Researcher: The target is a bacterial ribosome-associated protein of the HPF/RaiA family, and the binder is a nanobody.

Target sequence, possibly one domain of the protein: MLVQVNRDRNIEGSAALAERVEATLREALDRFSNRITRIEVHLSDHNSAKGGANDKRCVLEARLAGLKPIAVSHEAPTIWQAVDGATRQLERSLDSTLGRLRDR

Starting nanobody sequence: QVQLVESGGALVQPGGSLRLSCAASGFTVRDFVMRWYRQAPGKEREWVAGMDSGSSDTSYEDSVKGRFTISRDDARNTVYLQMNSLKPEDTAVYYCNVLADGPYWGQGTQVTVSS

Folding the sequences together gives this model.
């Protein structure tokens, strides 16, 4: 599973942030690693977010072996909440998609 | 300052039940996705259960579905894992996890299922 982390310039961080995000996603999505070929991550910070300070966004696009890609996003007050929420949404989508394909 | 402390691990017989607790400080558990992981001897840490922020939506690893239940007590800032119908395969150190301003793990609590 290849993981690519992209962040907007207004996201504070370094190569260390990208490495921690990659490691977190590899750990969280390991149970799907035989089905996911690539994860693209986009991190952004939007000062105009509605409903208070939910101005960090994480977009995940999962490329699947033999299936259509899945894309999810989550907005939150912090980068880590945004990553964790988007990862959660991706897990739910993969469970639904792959549960329908389980052999019976 | 973020801290997670797991407790409640014990030696139990197959078919038994156990409730694990994860007491949190330095953040509000309701505001974050809370997860349980486990690590059996000689194996990589694996995800067991998760609970969404701000809601009661949950998900589970296939081998524990219908047997394990994750829950949250906002007043106590604590996450629980209720484990029923325990099997020897559930023997592991159990960890809770949160992503606050970085990934955090507790020290773990040992669950041993043995006849």
């Amino acid at each position: 599973m290849l993981v690519q982390v992209n962040r907007d310039r207004n996201i504070e961080g370094s190569a260390a942030l990208a490495e921690r995000v990659e490691a977190t996603l590899r750990e969280a999505l390991d149970r799907f690693s035989n089905r996911i070929t690539r994860i693209e991550v986009h991190l952004s910070d939007h000062n105009s977010a509605k409903g208070g300070a939910n101005d960090k966004r994480c977009v995940l696009e999962a490329r699947l072996a033999g299936l259509k890609p899945i894309a999810v996003s989550h907005e939150a007050p912090t980068i880590w909440q945004a990553v964790d929420g988007a990862t959660r949404q991706l897990e739910r989508s993969l469970d639904s998609t792959l549960g329908r394909l389980r052999d019976r | 300052q973020v801290q997670l402390v797991e407790s409640g691990g014990a030696l139990v017989q197959p078919g038994g039940s156990l409730r694990l607790s994860c007491a949190a400080s330095g953040f509000t558990v309701r505001d974050f996705v809370m997860r349980w992981y486990r690590q059996a001897p000689g194996k990589e840490r694996e995800w067991v259960a998760g609970m969404d922020s701000g809601s009661s939506d949950t998900s589970y690893e296939d081998s524990v579905k219908g047997r394990f239940t994750i829950s949250r007590d906002d007043a106590r800032n604590t996450v629980y894992l209720q484990m029923n119908s325990l099997k020897p395969e559930d023997t592991a150190v159990y960890y809770c996890n949160v992503l606050a301003d970085g990934p955090y793990w507790g020290q773990g609590t040992q669950v041993t299922v043995s006849s």

Where is the site, and how are designs judged?

Modeller: The site is mostly helical, covering the target's stretches from Arg20 to Arg31 and from Thr78 to Asp95. Structures and binding outcomes alike are in silico predictions, not measurements. Each trial is compared with the reference, the best design so far. Numbering runs sequentially along each chain and follows no antibody scheme.

Researcher: The first trial is Asp52Asn, in the binder's CDR2. Asp52 lies against the target's Arg88 and forms salt bridges with it and Arg92. What happens?

Modeller: It underperforms the reference in silico by a wide margin, and the nanobody has no reliable placement. Asparagine is about the size of aspartate but neutral, so the missing charge is the likely cause.

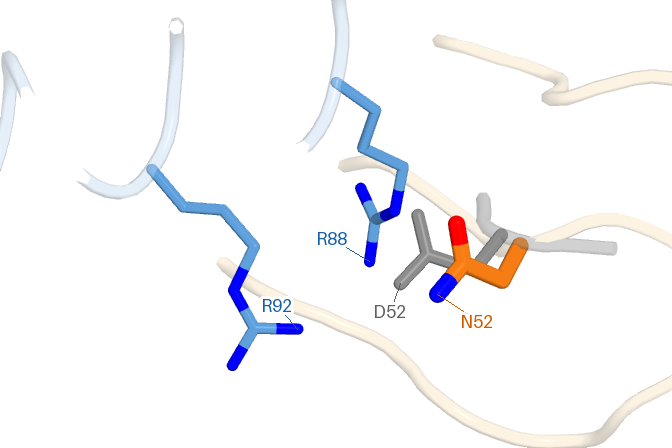
Asp52Asn beside the target's Arg88 and Arg92, with the old side chain gray, the new one orange and target residues blue. The close-ups each come from a single predicted structure, whose polar contacts are dashed; the description keeps to bonds found in a majority of the models.

Researcher: What about Asp52Tyr/Asp101Val? Besides the arginine partner at 52, this replaces CDR3's Asp101, which only grazes the target's Arg20 and Trp80.

Modeller: The pair underperforms heavily in silico, leaving the binding geometry uncertain. Losing the salt bridges at 52 could be enough, but the two edits cannot be separated.

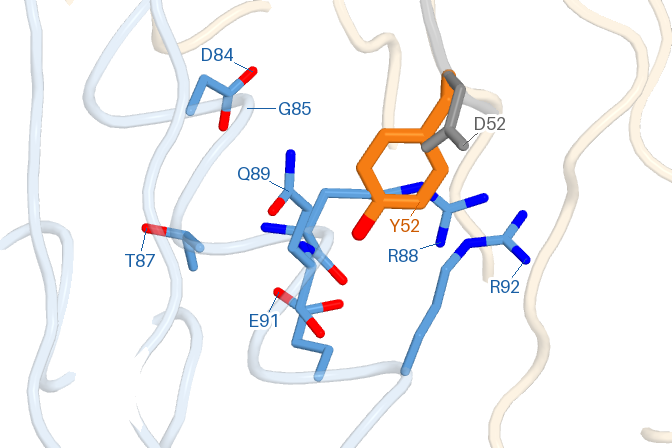
Asp52Tyr overlaid on the reference pose, near the target's Arg88, Glu91 and Arg92.

Researcher: Asp52Arg reverses the charge facing the target's Arg88 and Arg92. How does it fare?

Modeller: It underperforms greatly in silico, with no dependable pose. A positive side chain would give up the attraction to those arginines and probably repel them.

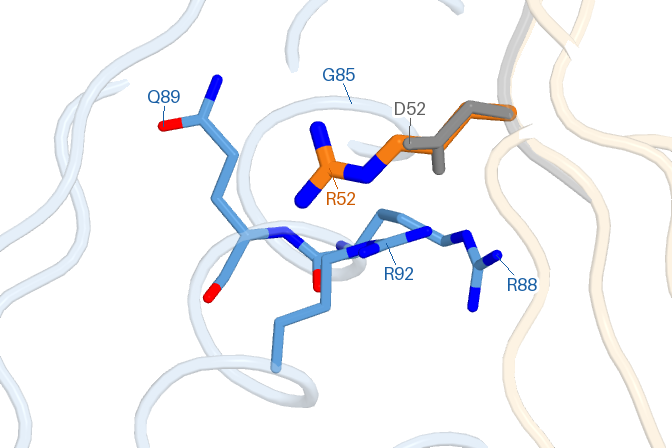
Asp52Arg overlaid on the reference pose, near the target's Arg88 and Arg92.

Researcher: And Asp52Val, with a small hydrophobic residue replacing that salt-bridging aspartate?

Modeller: In silico it underperforms severely, and the complex is poorly defined. Valine might touch an arginine's carbon chain, but offers nothing to its charged tip.

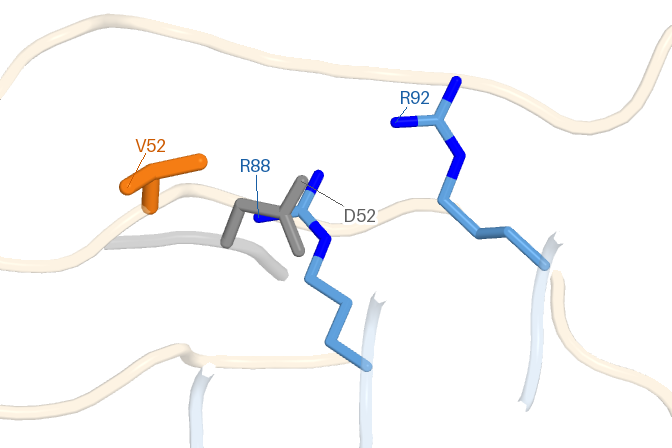
Asp52Val with the target's Arg88 and Arg92.

Researcher: Arg35Lys is in CDR1, where the binder's Arg35 forms salt bridges with the target's Asp84 and Glu91. What is the result?

Modeller: It clearly underperforms in silico. Lys35 keeps the bridge to Glu91 but loses the one to Asp84. Arginine's longer reach and broad charged end probably suit this acidic spot better than lysine's amine.

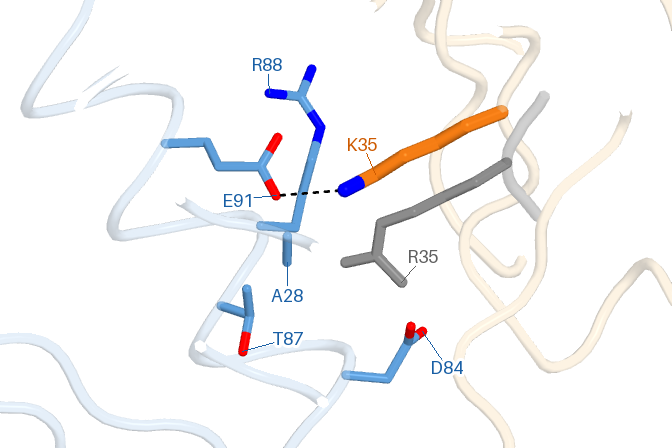
Arg35Lys with the target's Asp84, Arg88 and Glu91.

Researcher: Take Asp52Val/Asp57Ile. The binder's Asp52 pairs with the target's Arg88 and Arg92, while Asp57, also in CDR2, rests against Arg92.

Modeller: This underperforms by a large margin in silico and yields no trustworthy pose. Asp52Val does that alone, so we learn only that isoleucine at 57 does not rescue it.

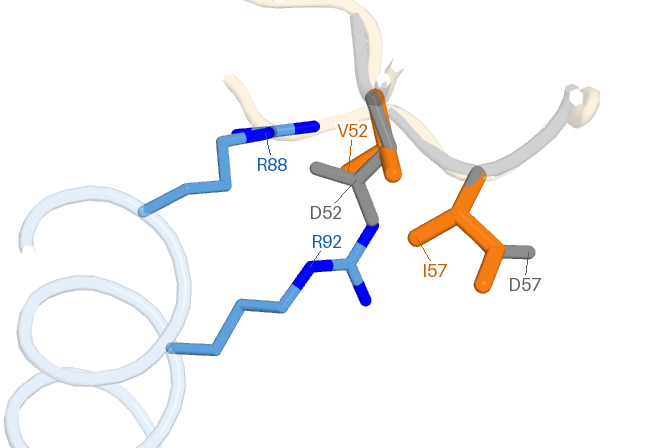
Asp52Val/Asp57Ile overlaid on the reference pose, with the target's Arg88 and Arg92.

Researcher: How about Gly50Arg? This CDR2 glycine makes a backbone hydrogen bond to the target's Arg88.

Modeller: The variant underperforms sharply in silico, and its placement is unresolved. A long, positive side chain plausibly crowds and repels Arg88.

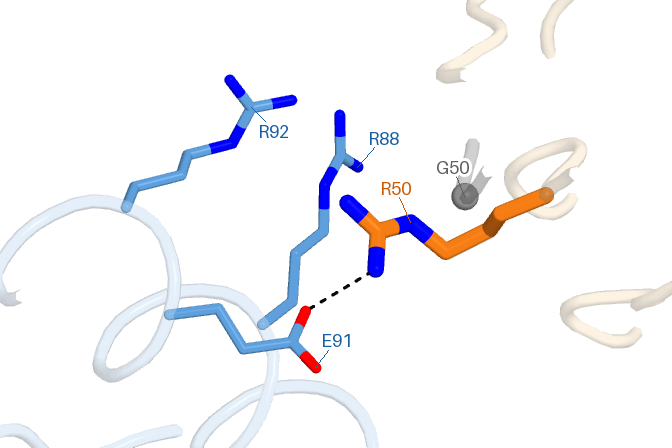
Gly50Arg with the target's Arg88, Glu91 and Arg92.

Researcher: Leu99Asp changes a CDR3 leucine that sits against the target's Thr24. What does that do?

Modeller: It underperforms far below the reference in silico, without a credible pose. I suspect the spot needs nonpolar contact, and a carboxylate is costly to bury without a partner.

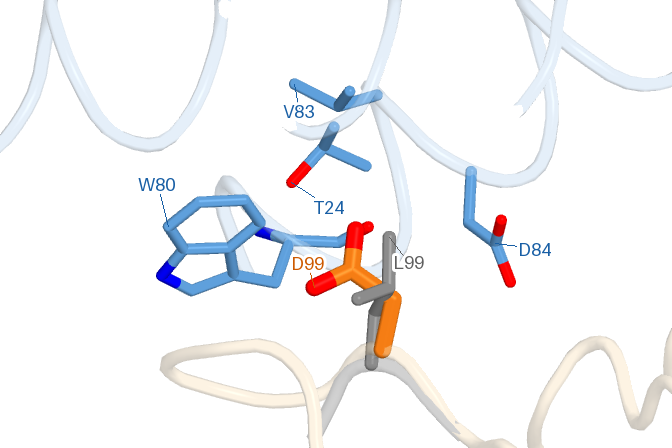
Leu99Asp overlaid on the reference pose, near the target's Thr24, Trp80 and Asp84.

Researcher: Arg35Tyr puts an aromatic ring in place of the arginine bridging the target's Asp84 and Glu91. How does it compare?

Modeller: In silico it underperforms greatly, and no firm arrangement emerges. Tyrosine cannot form either salt bridge, which may explain why it loses more than lysine.

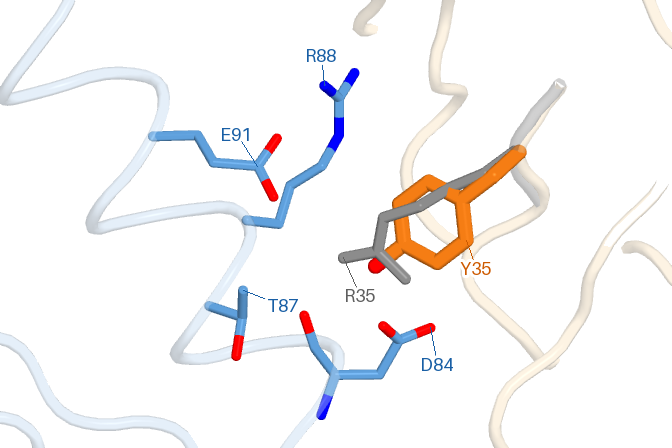
Arg35Tyr overlaid on the reference pose, with the target's Asp84, Arg88 and Glu91.

Researcher: Consider Arg35Glu/Gly50Gln. The binder's Arg35 pairs with the target's Asp84 and Glu91, and Gly50's backbone bonds to Arg88.

Modeller: Together they underperform heavily in silico, with the pose left in doubt. Glutamate would likely repel the target's acids, though neither edit's share is isolated.

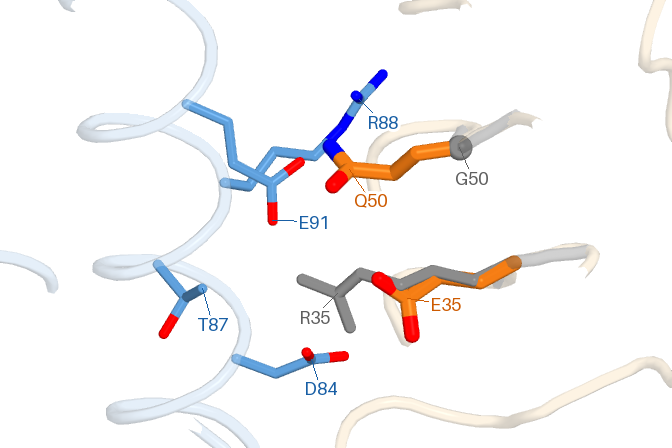
Arg35Glu/Gly50Gln overlaid on the reference pose, with the target's Asp84, Arg88 and Glu91.

Researcher: Gly50Asp adds an acidic side chain where only backbone bonds to the target's Arg88. What happens?

Modeller: It outperforms the reference in silico by a wide margin and is carried forward as the new reference. Asp50 lies along Arg88 and forms a salt bridge with it. The binder's Asp57 now pairs with Arg88 too, and CDR3's Pro103 meets the target's Thr24.

There are costs: Asp50 is close to the target's like-charged Glu91, the binder's Arg35 loses its bridge to Asp84, and Asp52 loses its bridge to Arg92. Surrounding Arg88 with the aspartates at 50, 52 and 57 apparently outweighs them.

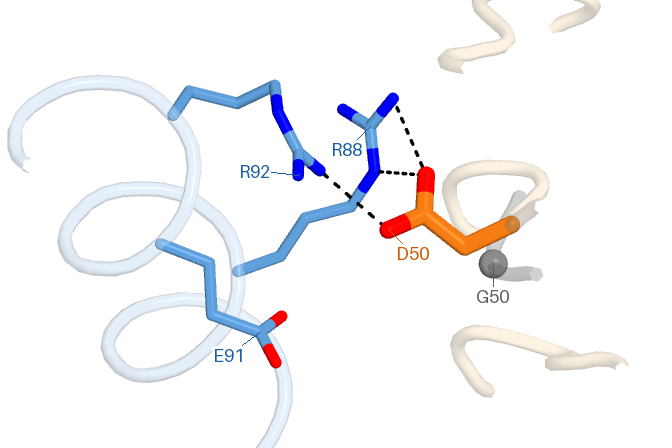
Gly50Asp with the target's Arg88, Glu91 and Arg92.

Researcher: On that reference, what of Asp52Glu/Asp57Leu? Both aspartates now form salt bridges with the target's Arg88, and Asp52 also rests against it.

Modeller: The combination underperforms severely in silico. Glu52 still touches Arg88, but its salt bridge shifts to Arg92, which Leu57 merely brushes. Neither position now pairs with Arg88's charge. That is the probable cause, although I cannot blame the longer acid or the leucine individually.

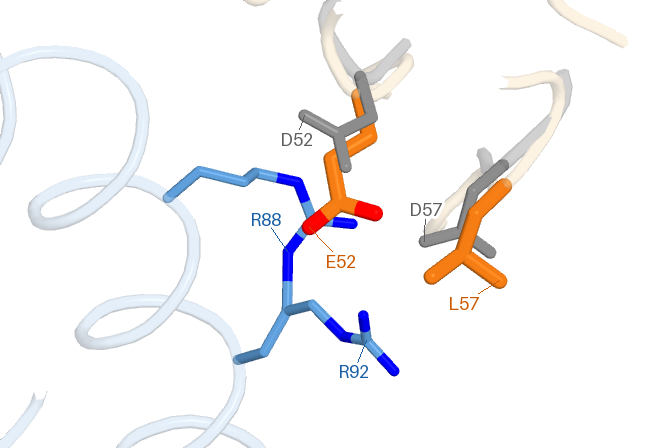
Asp52Glu/Asp57Leu with the target's Arg88 and Arg92.

Researcher: Then there is Phe32Tyr/Leu99Phe. CDR1's Phe32 contacts the target's Gln81 and Asp84, while Leu99 contacts Thr24, Ala28 and Thr87.

Modeller: This clearly outperforms in silico, so both edits join Asp50 in the reference. Tyr32 keeps the old contacts and adds the target's Trp80. Phe99 retains Thr24 and Ala28, trading Thr87 for Glu27, and the binder's Pro103 shifts from Thr24 to Ala23. The larger side chains may cover the helical surface more fully, but the credit belongs to the pair.

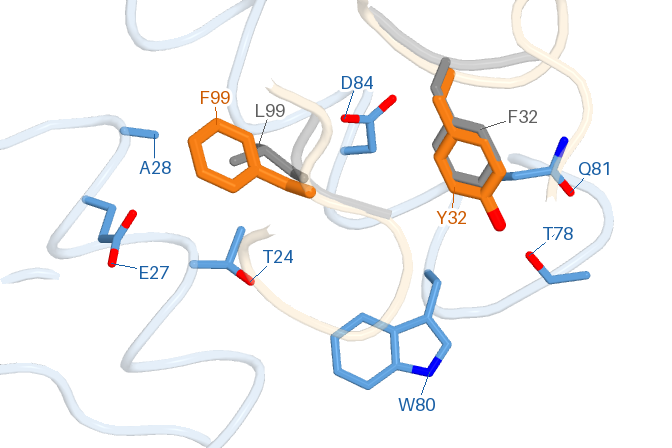
Phe32Tyr/Leu99Phe with the target's Thr24, Glu27, Ala28, Trp80, Gln81 and Asp84.

Researcher: How does Asp52Gln do here? Asp52 still lies against the target's Arg88 and pairs with its charge.

Modeller: It underperforms greatly in silico. Gln52 stays against Arg88 without a salt bridge. The binder's Asp57 gains a backbone hydrogen bond to Arg88, while Tyr32 loses the target's Trp80 and Pro103 loses Ala23. Even with Asp50 present, position 52 seems to need its own charge.

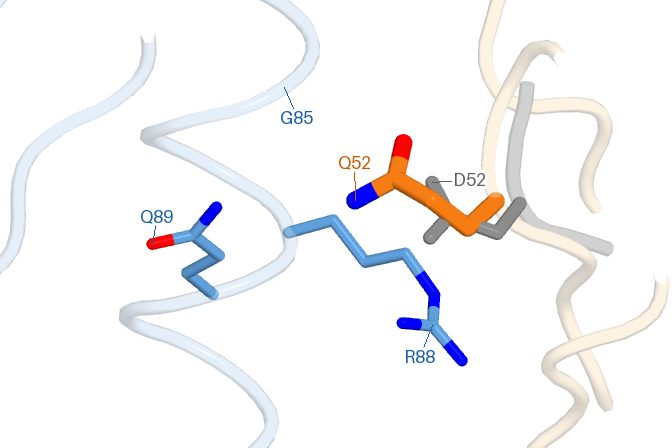
Asp52Gln with the target's Gly85, Arg88 and Gln89.

Researcher: And Asp52Thr/Asp101Tyr? Asp52 bridges to the target's Arg88. Asp101 now touches Trp80 and holds Arg20 through a salt bridge and a backbone hydrogen bond.

Modeller: In silico the pair underperforms by a large margin. Thr52 still touches Arg88, and Tyr101 keeps the backbone bond and the Trp80 contact, but both salt bridges vanish. The other results at 52 suggest that edit could suffice, so the value of Asp101's charge stays open.

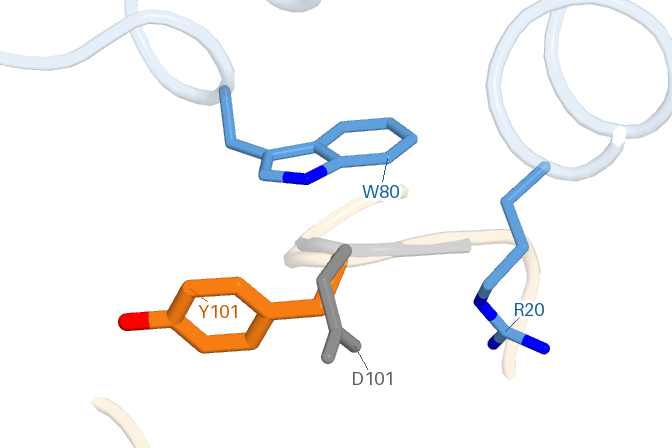
Asp101Tyr with the target's Arg20 and Trp80.

Researcher: What about Asp50Asn? Asp50 lies against the target's Arg88 in a salt bridge, with the like-charged Glu91 nearby.

Modeller: It underperforms sharply in silico. Asn50 still touches Arg88 and hydrogen-bonds to Glu91, and the binder's Asp52 regains Arg92. However, positions 50 and 57 both lose their bridges to Arg88, and framework Trp105 loses its hydrogen bond and contact with the target's Glu27. Relieving the repulsion seems worth much less than pairing with Arg88.

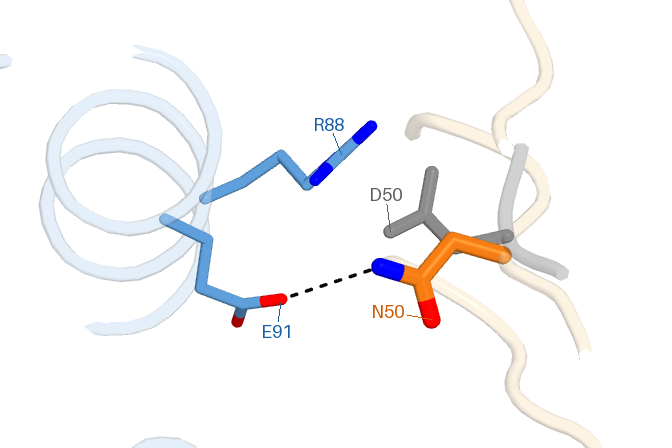
Asp50Asn with the target's Arg88 and Glu91.

Researcher: Asp50His places a polar ring where the aspartate pairs with the target's Arg88, beside Glu91. How does it fare?

Modeller: It underperforms heavily in silico, although His50 touches and hydrogen-bonds to both residues. The binder's Asp57 loses its Arg88 bridge, Tyr32 loses the target's Trp80, and Trp105 loses its hydrogen bond to Glu27. Hydrogen bonds here evidently do not replace a negative charge.

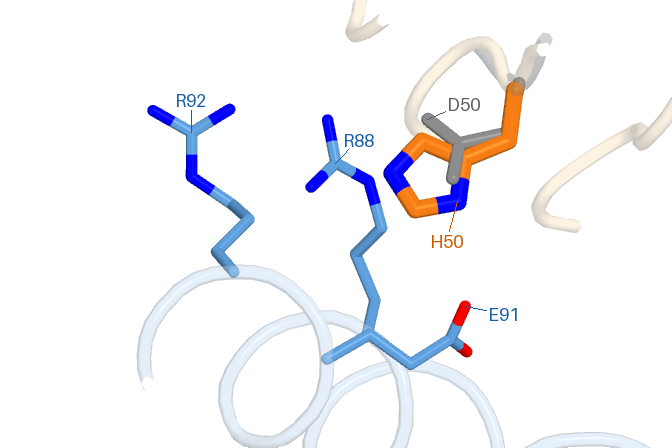
Asp50His with the target's Arg88, Glu91 and Arg92.

Researcher: Asp50Gly removes the side chain that bridges to the target's Arg88 near Glu91, with Tyr32 and Phe99 still in place. What follows?

Modeller: In silico it underperforms by a wide margin. Gly50 offers only its backbone hydrogen bond to Arg88. The binder's Asp57 again loses its bridge, and both Pro103's contact and Trp105's hydrogen bond with the target's Glu27 disappear. Asp50 appears to help seat the wider interface, a role the aromatic edits do not cover.

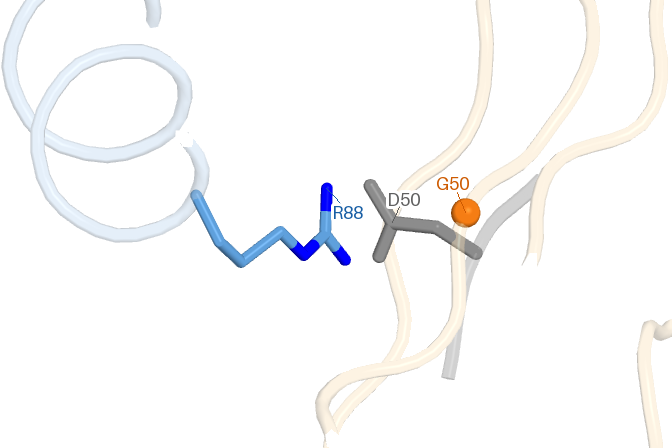
Asp50Gly with the target's Arg88.

Researcher: Which design is best overall?

Modeller: The one carrying Phe32Tyr/Gly50Asp/Leu99Phe. It outperforms the starting nanobody in silico by a large margin, and its interface is predicted with confidence.

Final sequence: QVQLVESGGALVQPGGSLRLSCAASGFTVRDYVMRWYRQAPGKEREWVADMDSGSSDTSYEDSVKGRFTISRDDARNTVYLQMNSLKPEDTAVYYCNVFADGPYWGQGTQVTVSS

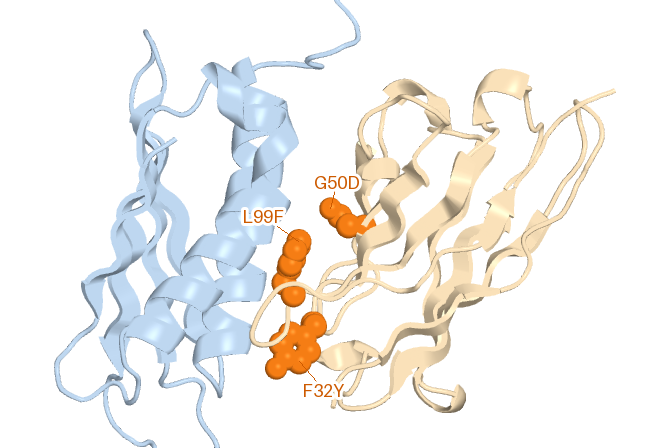
The whole final complex, with the target pale blue, the binder pale orange and side chains that differ from the start as orange spheres.

Researcher: What does this target want from a binder?

Modeller: Above all, the predictions favor short acidic side chains around the target's Arg88. Aspartates at binder positions 50 and 52 have the strongest evidence. Asp57 joins them, though it is never edited alone, and Ser59 adds a hydrogen bond. At 35 they favor arginine, facing the target's Glu91.

They also favor Tyr32 and Phe99 as a pair, lying against the target's Trp80 and Gln81 and its Thr24 to Ala28 stretch, respectively. The binder's Asp101 meets Arg20 and Trp105 meets Glu27, but their individual importance is untested.

The predictions argue against neutral or positive residues at 50 and 52, even close mimics such as asparagine, against replacing Arg35, even with lysine, and against aspartate at 99.